# Mutating a minibinder against a peptidase M15A domain

The target was a peptidase M15A C-terminal domain-containing protein, possibly just one domain of it. Its binding site spanned a helix, neighbouring strands and the loops around them.

Target sequence: MKEFFADSELACTCCGLVHMHPETRARLNVARELAGIPFILTSACRCERHNAEVGGAQDSAHLASSTREAHAVDIRVRNSRERFLVLGGLIAAGFTRIGVAKDFIHADDDPDKDPRVAWLYPARGRA

Starting 63-residue minibinder: MSESERLTEMLEREFIDKLAEYIDYRSKNPGPNSPRAERMKRETDRILDELFQRGDYSSYPPQ

In silico complex, binder last:
Amino acid sequence: MKEFFADSELACTCCGLVHMHPETRARLNVARELAGIPFILTSACRCERHNAEVGGAQDSAHLASSTREAHAVDIRVRNSRERFLVLGGLIAAGFTRIGVAKDFIHADDDPDKDPRVAWLYPARGRA
Amino acid sequence: MSESERLTEMLEREFIDKLAEYIDYRSKNPGPNSPRAERMKRETDRILDELFQRGDYSSYPPQ
């Protein structure tokens, strides 16, 4: 399988931790290939400290540690075309949980959570 | 609630329902894109375009 992402792109921005589930990483590469445009990751692995700092849930699919594998990525989308291609690739690759915001898309395949779930990140002041 | 806010909430609910339907369909119909999959994708994208043209939405900063 073709690898599109360096470890540094998946790493926690706080401490550099990289511990993504291999199936999730493989799925991300399939999504990238199907979408046909570069993915700019705004988030992937988050250590517990970083997750808390950004207000992430205690059970966030982004959480990684020595014993926990991340299952999630956030991908920057800058316009309608990027959103269309990224969303299509992620869903076709089999990500089971999709959250959409104006400027990014969250995708995860966390096995401890309900599959086939969609949500919209709300406008400021409504979250 | 203003009429604009009510429309936004209606579109948000419609989008969530349509996206979930699209995800469910693709999970049950893997493989090459199909006319039905493409229609579902276009429908979700149309709703998003309308939502994101409204002034209620702001960018989330990178993490």
């Amino acid at each position: 399988m073709k690898e599109f992402f360096a470890d540094s792109e998946l790493a926690c921005t706080c401490c550099g931790l990289v511990h993504m589930h291999p199936e999730t990483r493989a799925r991300l590469n399939v999504a990238r290939e199907l979408a046909g445009i570069p993915f700019i990751l705004t988030s992937a692995c988050r250590c517990e400290r970083h997750n808390a700092e950004v207000g992430g849930a205690q059970d966030s699919a982004h959480l990684a540690s020595s014993t926990r594998e991340a299952h999630a990525v956030d991908i920057r989308v800058r316009n309608s075309r990027e959103r269309f291609l990224v969303l299509g690739g992620l869903i076709a690759a089999g990500f089971t949980r999709i959250g959409v915001a104006k400027d990014f898309i969250h995708a995860d395949d966390d096995p401890d959570k309900d599959p086939r779930v969609a949500w919209l990140y709300p406008a400021r002041g409504r979250a | 609630m203003s009429e604009s806010e009510r429309l936004t909430e209606m579109l948000e609910r419609e989008f969530i329902d349509k996206l979930a339907e699209y995800i469910d369909y693709r999970s049950k119909n893997p493989g090459p894109n199909s006319p039905r999959a493409e229609r579902m994708k276009r429908e979700t994208d149309r709703i998003l375009d309308e939502l994101f043209q409204r002034g209620d939405y702001s960018s989330y900063p990178p993490q």

The binder presented two helices and a C-terminal loop; every residue numbered above 63 below belongs to the target. All structures and binding changes were computational predictions, not experimental observations. Each variant was built on, and compared with, the best design so far, called the reference.

## Helix 2 at the target's helix

The first variant was D45N, where the binder's aspartate formed a salt bridge with the target's R83 and lay against F84. Predicted affinity rose sharply, and this became the reference. N45 kept the F84 contact without the salt bridge, while the binder's D56 and Y57 gained backbone hydrogen bonds to R124 and K102. A neutral amide may be easier to bury beside an aromatic ring than a carboxylate.

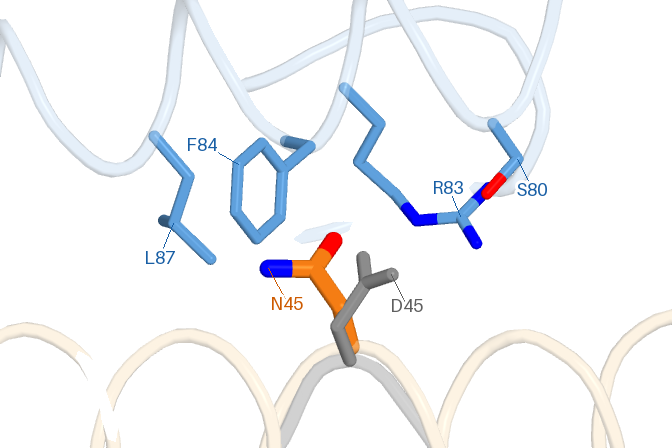
D45N beside the target's S80, R83 and F84, with the old side chain gray, the new one orange and target residues blue. Dashes in these pictures mark polar contacts in a single prediction; the discussion ignores those that don't recur across predictions.

## Contacts with the strands and their surroundings

I16L, A20R and Y57M came together. I16 touched the target's W119, A20 grazed A118, and Y57 lay against K102, L120, P122 and A123. The variant came out far behind in the prediction. L16 added contacts with A118 and L120, but R20 made little contact, M57 only brushed A123, and the E12–R126 salt bridge disappeared. Weaker anchoring of the loop was one possible cause.

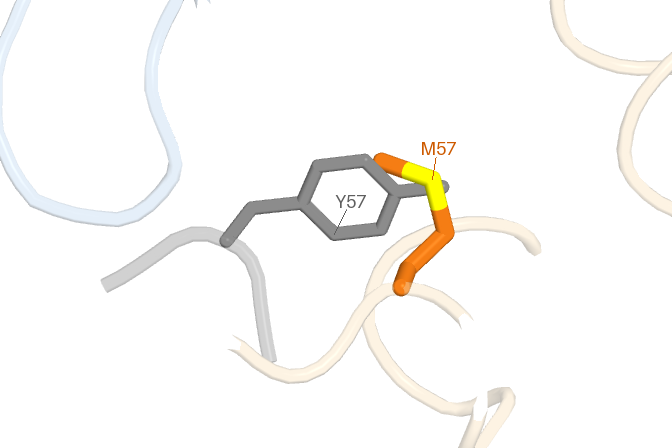
Y57M, with the old binder laid onto the new pose and no target residue close enough to draw.

I16V and L48A shortened side chains that touched the target's W119, and R83 and V100, respectively. The pair was predicted to be advantageous and was carried forward. V16 reached A118 and W119, while A48 retained only R83. The binder's I23 gained A118 and N45 hydrogen-bonded to the S80 backbone, so the smaller residues may have let the helices settle closer, although the loop lost some contacts.

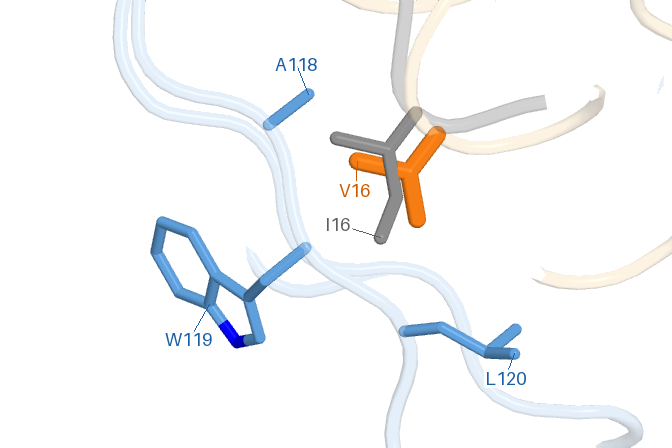
I16V next to the target's A118, W119 and L120.

Next came I23L, R26F and D49Q. I23 sat among the target's I91, T96, I98, R116 and A118, R26 lay on I91 and A92, and D49 bonded to S80 and R83. Predicted affinity fell steeply. F26 kept the same partners, L23 traded T96 and A118 for V117, and Q49 held S80 but lost the R83 salt bridge. Either altered packing or the missing charge could have contributed.

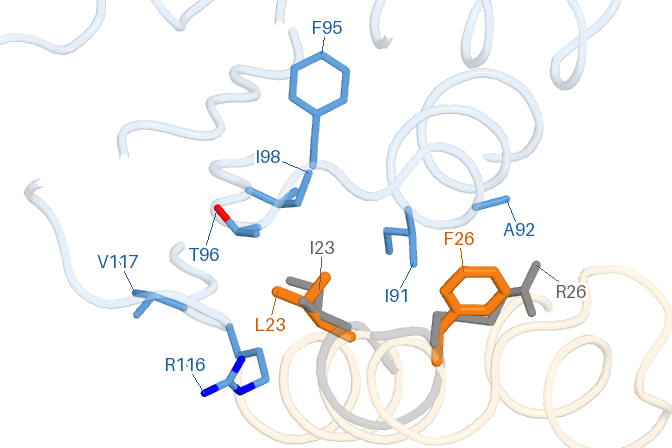
I23L and R26F near the target's I91, A92, I98 and R116.

## Helix 2 and the loop

K41P, D56E and S58A changed a lysine resting on the target's F84 and loop residues that skimmed A123 and R124 (D56) or K102 (S58). This variant came out behind in the prediction. The replacements kept similar contacts, but helix 1 lost some with L87, T96 and A92. Proline, which cannot donate a backbone hydrogen bond, may have distorted helix 2.

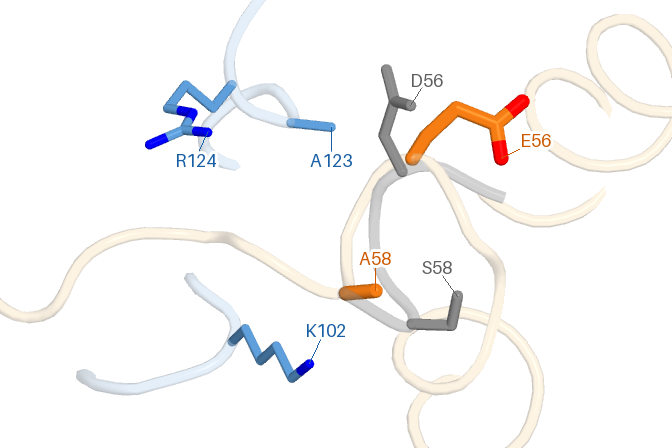
D56E and S58A by the target's K102, A123 and R124.

## Across both helices

L19M, D24N and F52M replaced a leucine touching the target's L87, I98 and A118, an aspartate paired with R116, and a ring nestled among R83, V100, A101, K102 and L120. The combination was predicted to be severely damaging. No reliable pose emerged, so the cause was uncertain, though it removed a charge pair and swapped shaped hydrophobic groups for flexible ones.

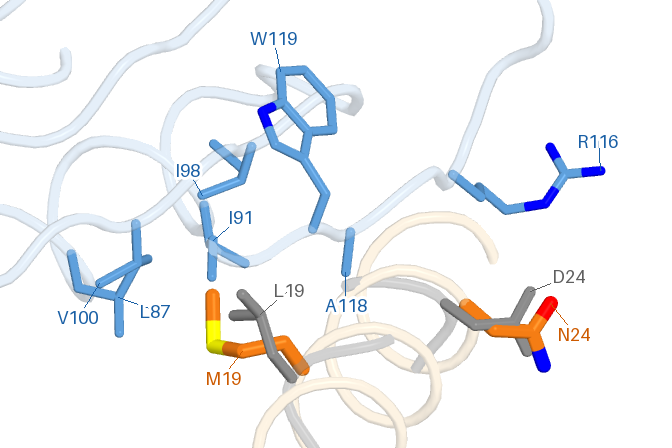
L19M and D24N laid onto the earlier pose, near the target's L87, I98, R116 and A118.

Another variant combined V16S, D24Y and N45D. V16 contacted the target's A118 and W119, D24 paired with R116, and N45 hydrogen-bonded to S80 and R83 beside F84. Predicted affinity dropped heavily, and the complex could not be modelled with confidence. Reversing the earlier D45N gain probably hurt, as might a polar serine on a hydrophobic surface or the loss of D24's charge.

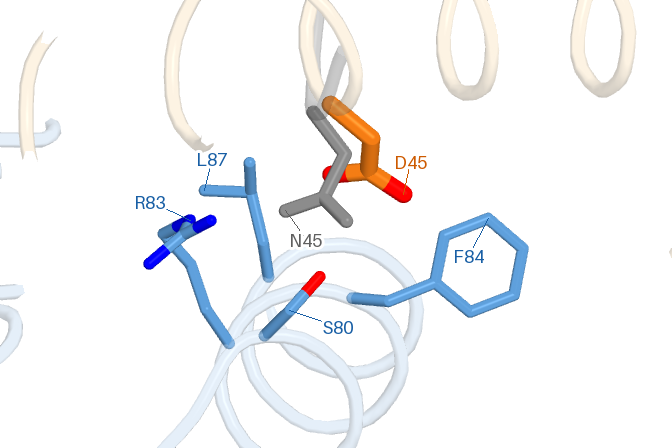
N45D laid onto the earlier pose, beside the target's S80, R83 and F84.

## The loop and the end of helix 1

Y60W enlarged a ring that rested on the target's A123 and R124. It was predicted to be tolerated, without benefit, and the reference stayed. W60 touched K102 and R124 and hydrogen-bonded to D103; these peripheral contacts apparently just substituted for the old ones.

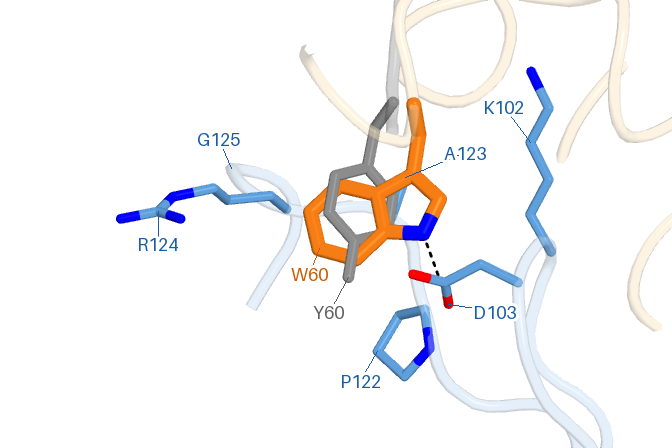
Y60W among the target's K102, D103, A123 and R124.

S27A and D56Y altered a serine against the target's R116 and an aspartate hardly touching A123 and R124. Predicted affinity held about level, so neither was kept. A27 still met R116, suggesting the hydroxyl mattered little, and Y56 reached R126.

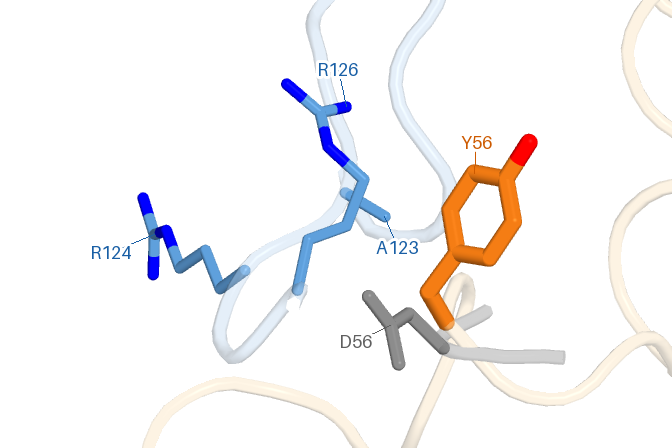
D56Y near the target's A123, R124 and R126.

R26D reversed the charge of a residue lying on the target's I91 and A92. It finished far behind in the prediction, with no trustworthy pose. Arginine's long aliphatic stem can cover hydrophobic surface, whereas aspartate would probably put a charge close to it. Aspartate also favors helices less and would repel nearby binder acids.

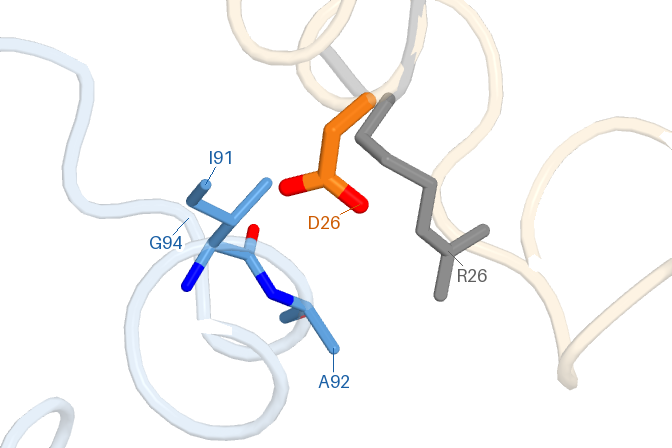
R26D laid onto the earlier pose, by the target's I91 and A92.

Y57F removed the hydroxyl from a residue that touched the target's A123 and bonded through its backbone to K102. Predicted affinity barely moved, and the mutation was dropped. F57 shifted to P122, and the binder's P61 and P62 found F104 and Y121, suggesting that the loop had several comparable arrangements.

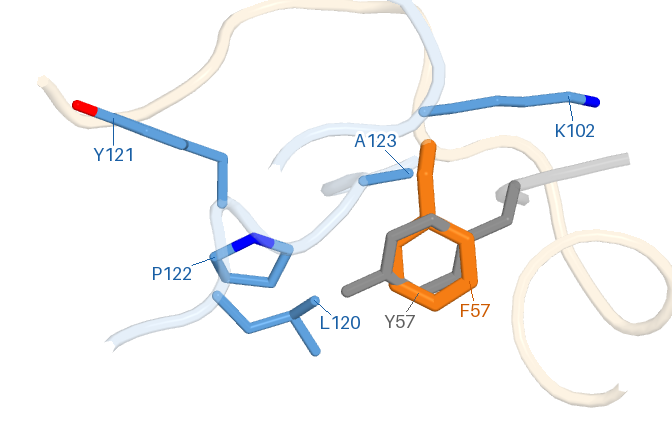
Y57F near the target's K102, P122 and A123, with the old binder laid onto the new pose.

## The face of helix 2 and the adjoining loop

R42Q, A48I and F52W changed residues touching the target's F84, R83 and the R83/V100/A101/K102/L120 pocket, respectively. Together they were predicted to be strongly damaging. Q42 and I48 kept their partners, but W52 lost V100, A101 and L120 and reached N79, while N45 lost its bond to the S80 backbone. Extra bulk at 48 and 52 may have pushed the helix out.

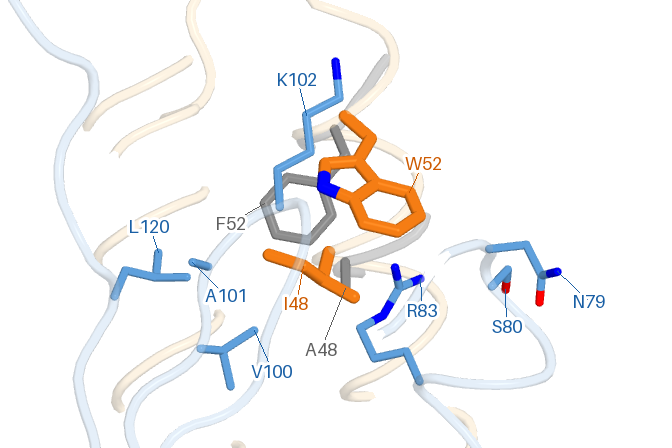
F52W and A48I around the target's R83, V100, K102 and L120.

E38F replaced a glutamate that only grazed the target's F84. It came out roughly even in the prediction and was not adopted. F38 did pack against F84, but the binder's L19 lost I98, perhaps offsetting any gain.

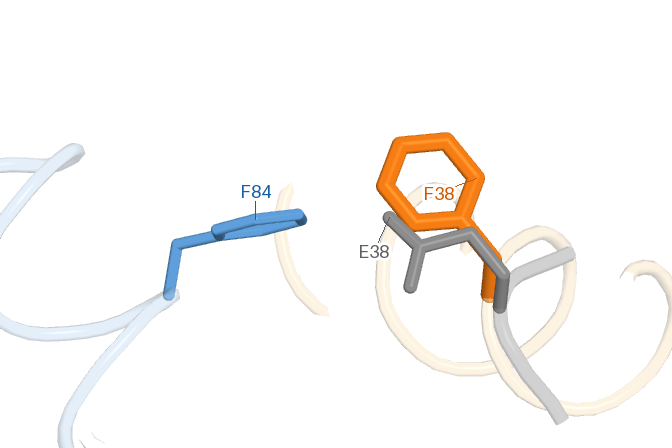
E38F beside the target's F84.

With Y60F, the tyrosine against the target's A123 and R124 lost its hydroxyl. Predicted affinity was essentially unchanged, as was the reference. F60 moved to P122, again suggesting an adaptable loop.

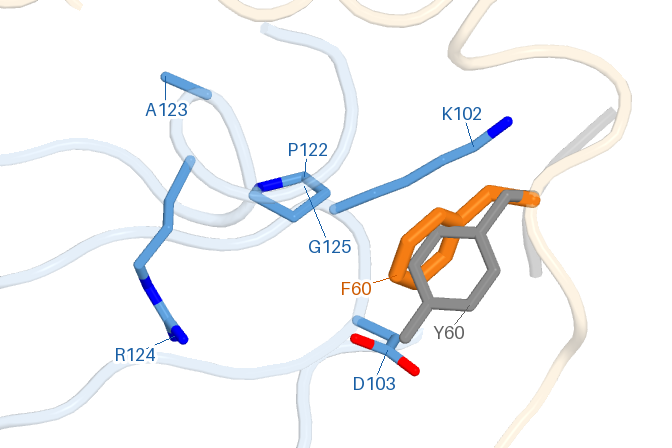
Y60F near the target's P122, A123 and R124.

K41L, R42T and D56E replaced basic residues lying on the target's F84 and the aspartate skimming A123 and R124. Predicted affinity rose, making this the reference. L41 contacted both F84 and L87, T42 largely withdrew, and E56 met R126, although L19 and R26 lost some packing. Leucine's fit to the hydrophobic helix face was a plausible reason, but it was never tested alone.

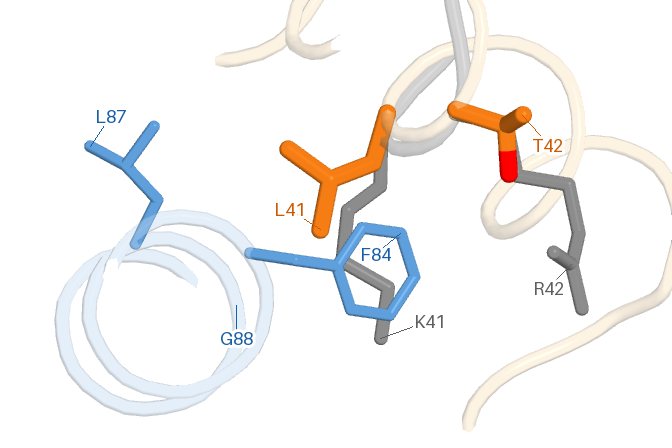
K41L and R42T facing the target's F84, L87 and G88.

E38S and T42L changed residues at the fringe of the target's F84. They were predicted to be tolerated but no better, and were left out. S38 stayed marginal while L42 packed on the ring, so further coverage of F84 seemed to add little.

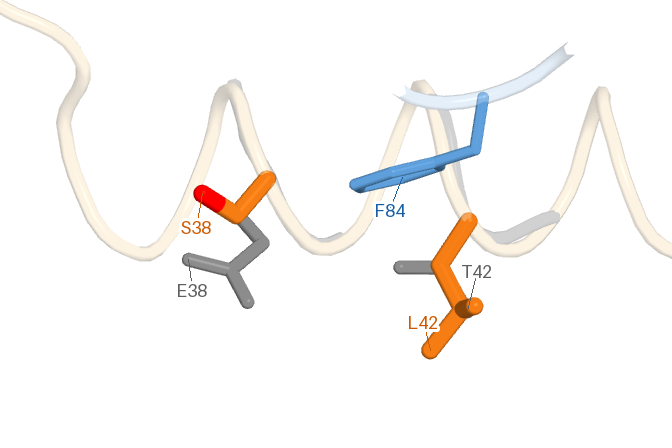
T42L and E38S around the target's F84.

E56R reversed the charge of a residue resting on the target's R126. Predicted affinity stayed about the same, and E56 was retained. R56 touched A123 instead, suggesting that charge mattered little here.

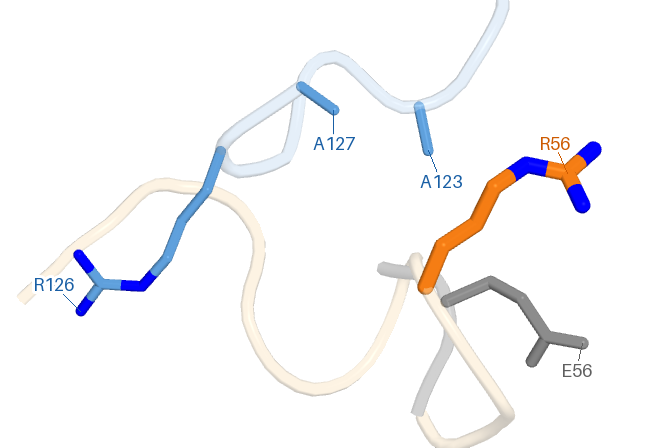
E56R near the target's A123 and R126.

## The whole interface

The best design carried I16V, K41L, R42T, D45N, L48A and D56E. It came out far ahead of the start in the prediction, with a confidently modelled interface.

Final sequence: MSESERLTEMLEREFVDKLAEYIDYRSKNPGPNSPRAERMLTETNRIADELFQRGEYSSYPPQ

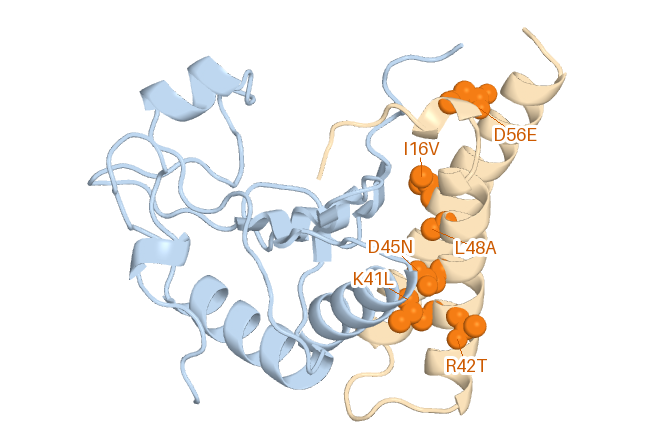
The final complex, with the target pale blue, the binder pale orange and side chains differing from the start as orange spheres.

The predictions favored hydrophobic binder residues at 15, 16, 19 and 23 over the target's I91, I98, V100 and A118–L120, flanked by acidic E12 and D24 pairing with R126 and R116. On helix 2 they favored neutral N45 and acidic D49 at S80 and R83, leucine at 41 against F84 and L87, and F52 in the V100/L120 pocket, with compact V16 and A48. Loop positions 56, 57 and 60 accepted alternatives, though only aromatic ones held level at 57 and 60.

The clearest things to avoid were aspartates at binder positions 26 and 45, each isolated by a single mutation. Proline in helix 2, extra bulk at 48 and 52, and removing the charge at 24 or 49 were also disfavored in the predictions, but only in combination with other mutations.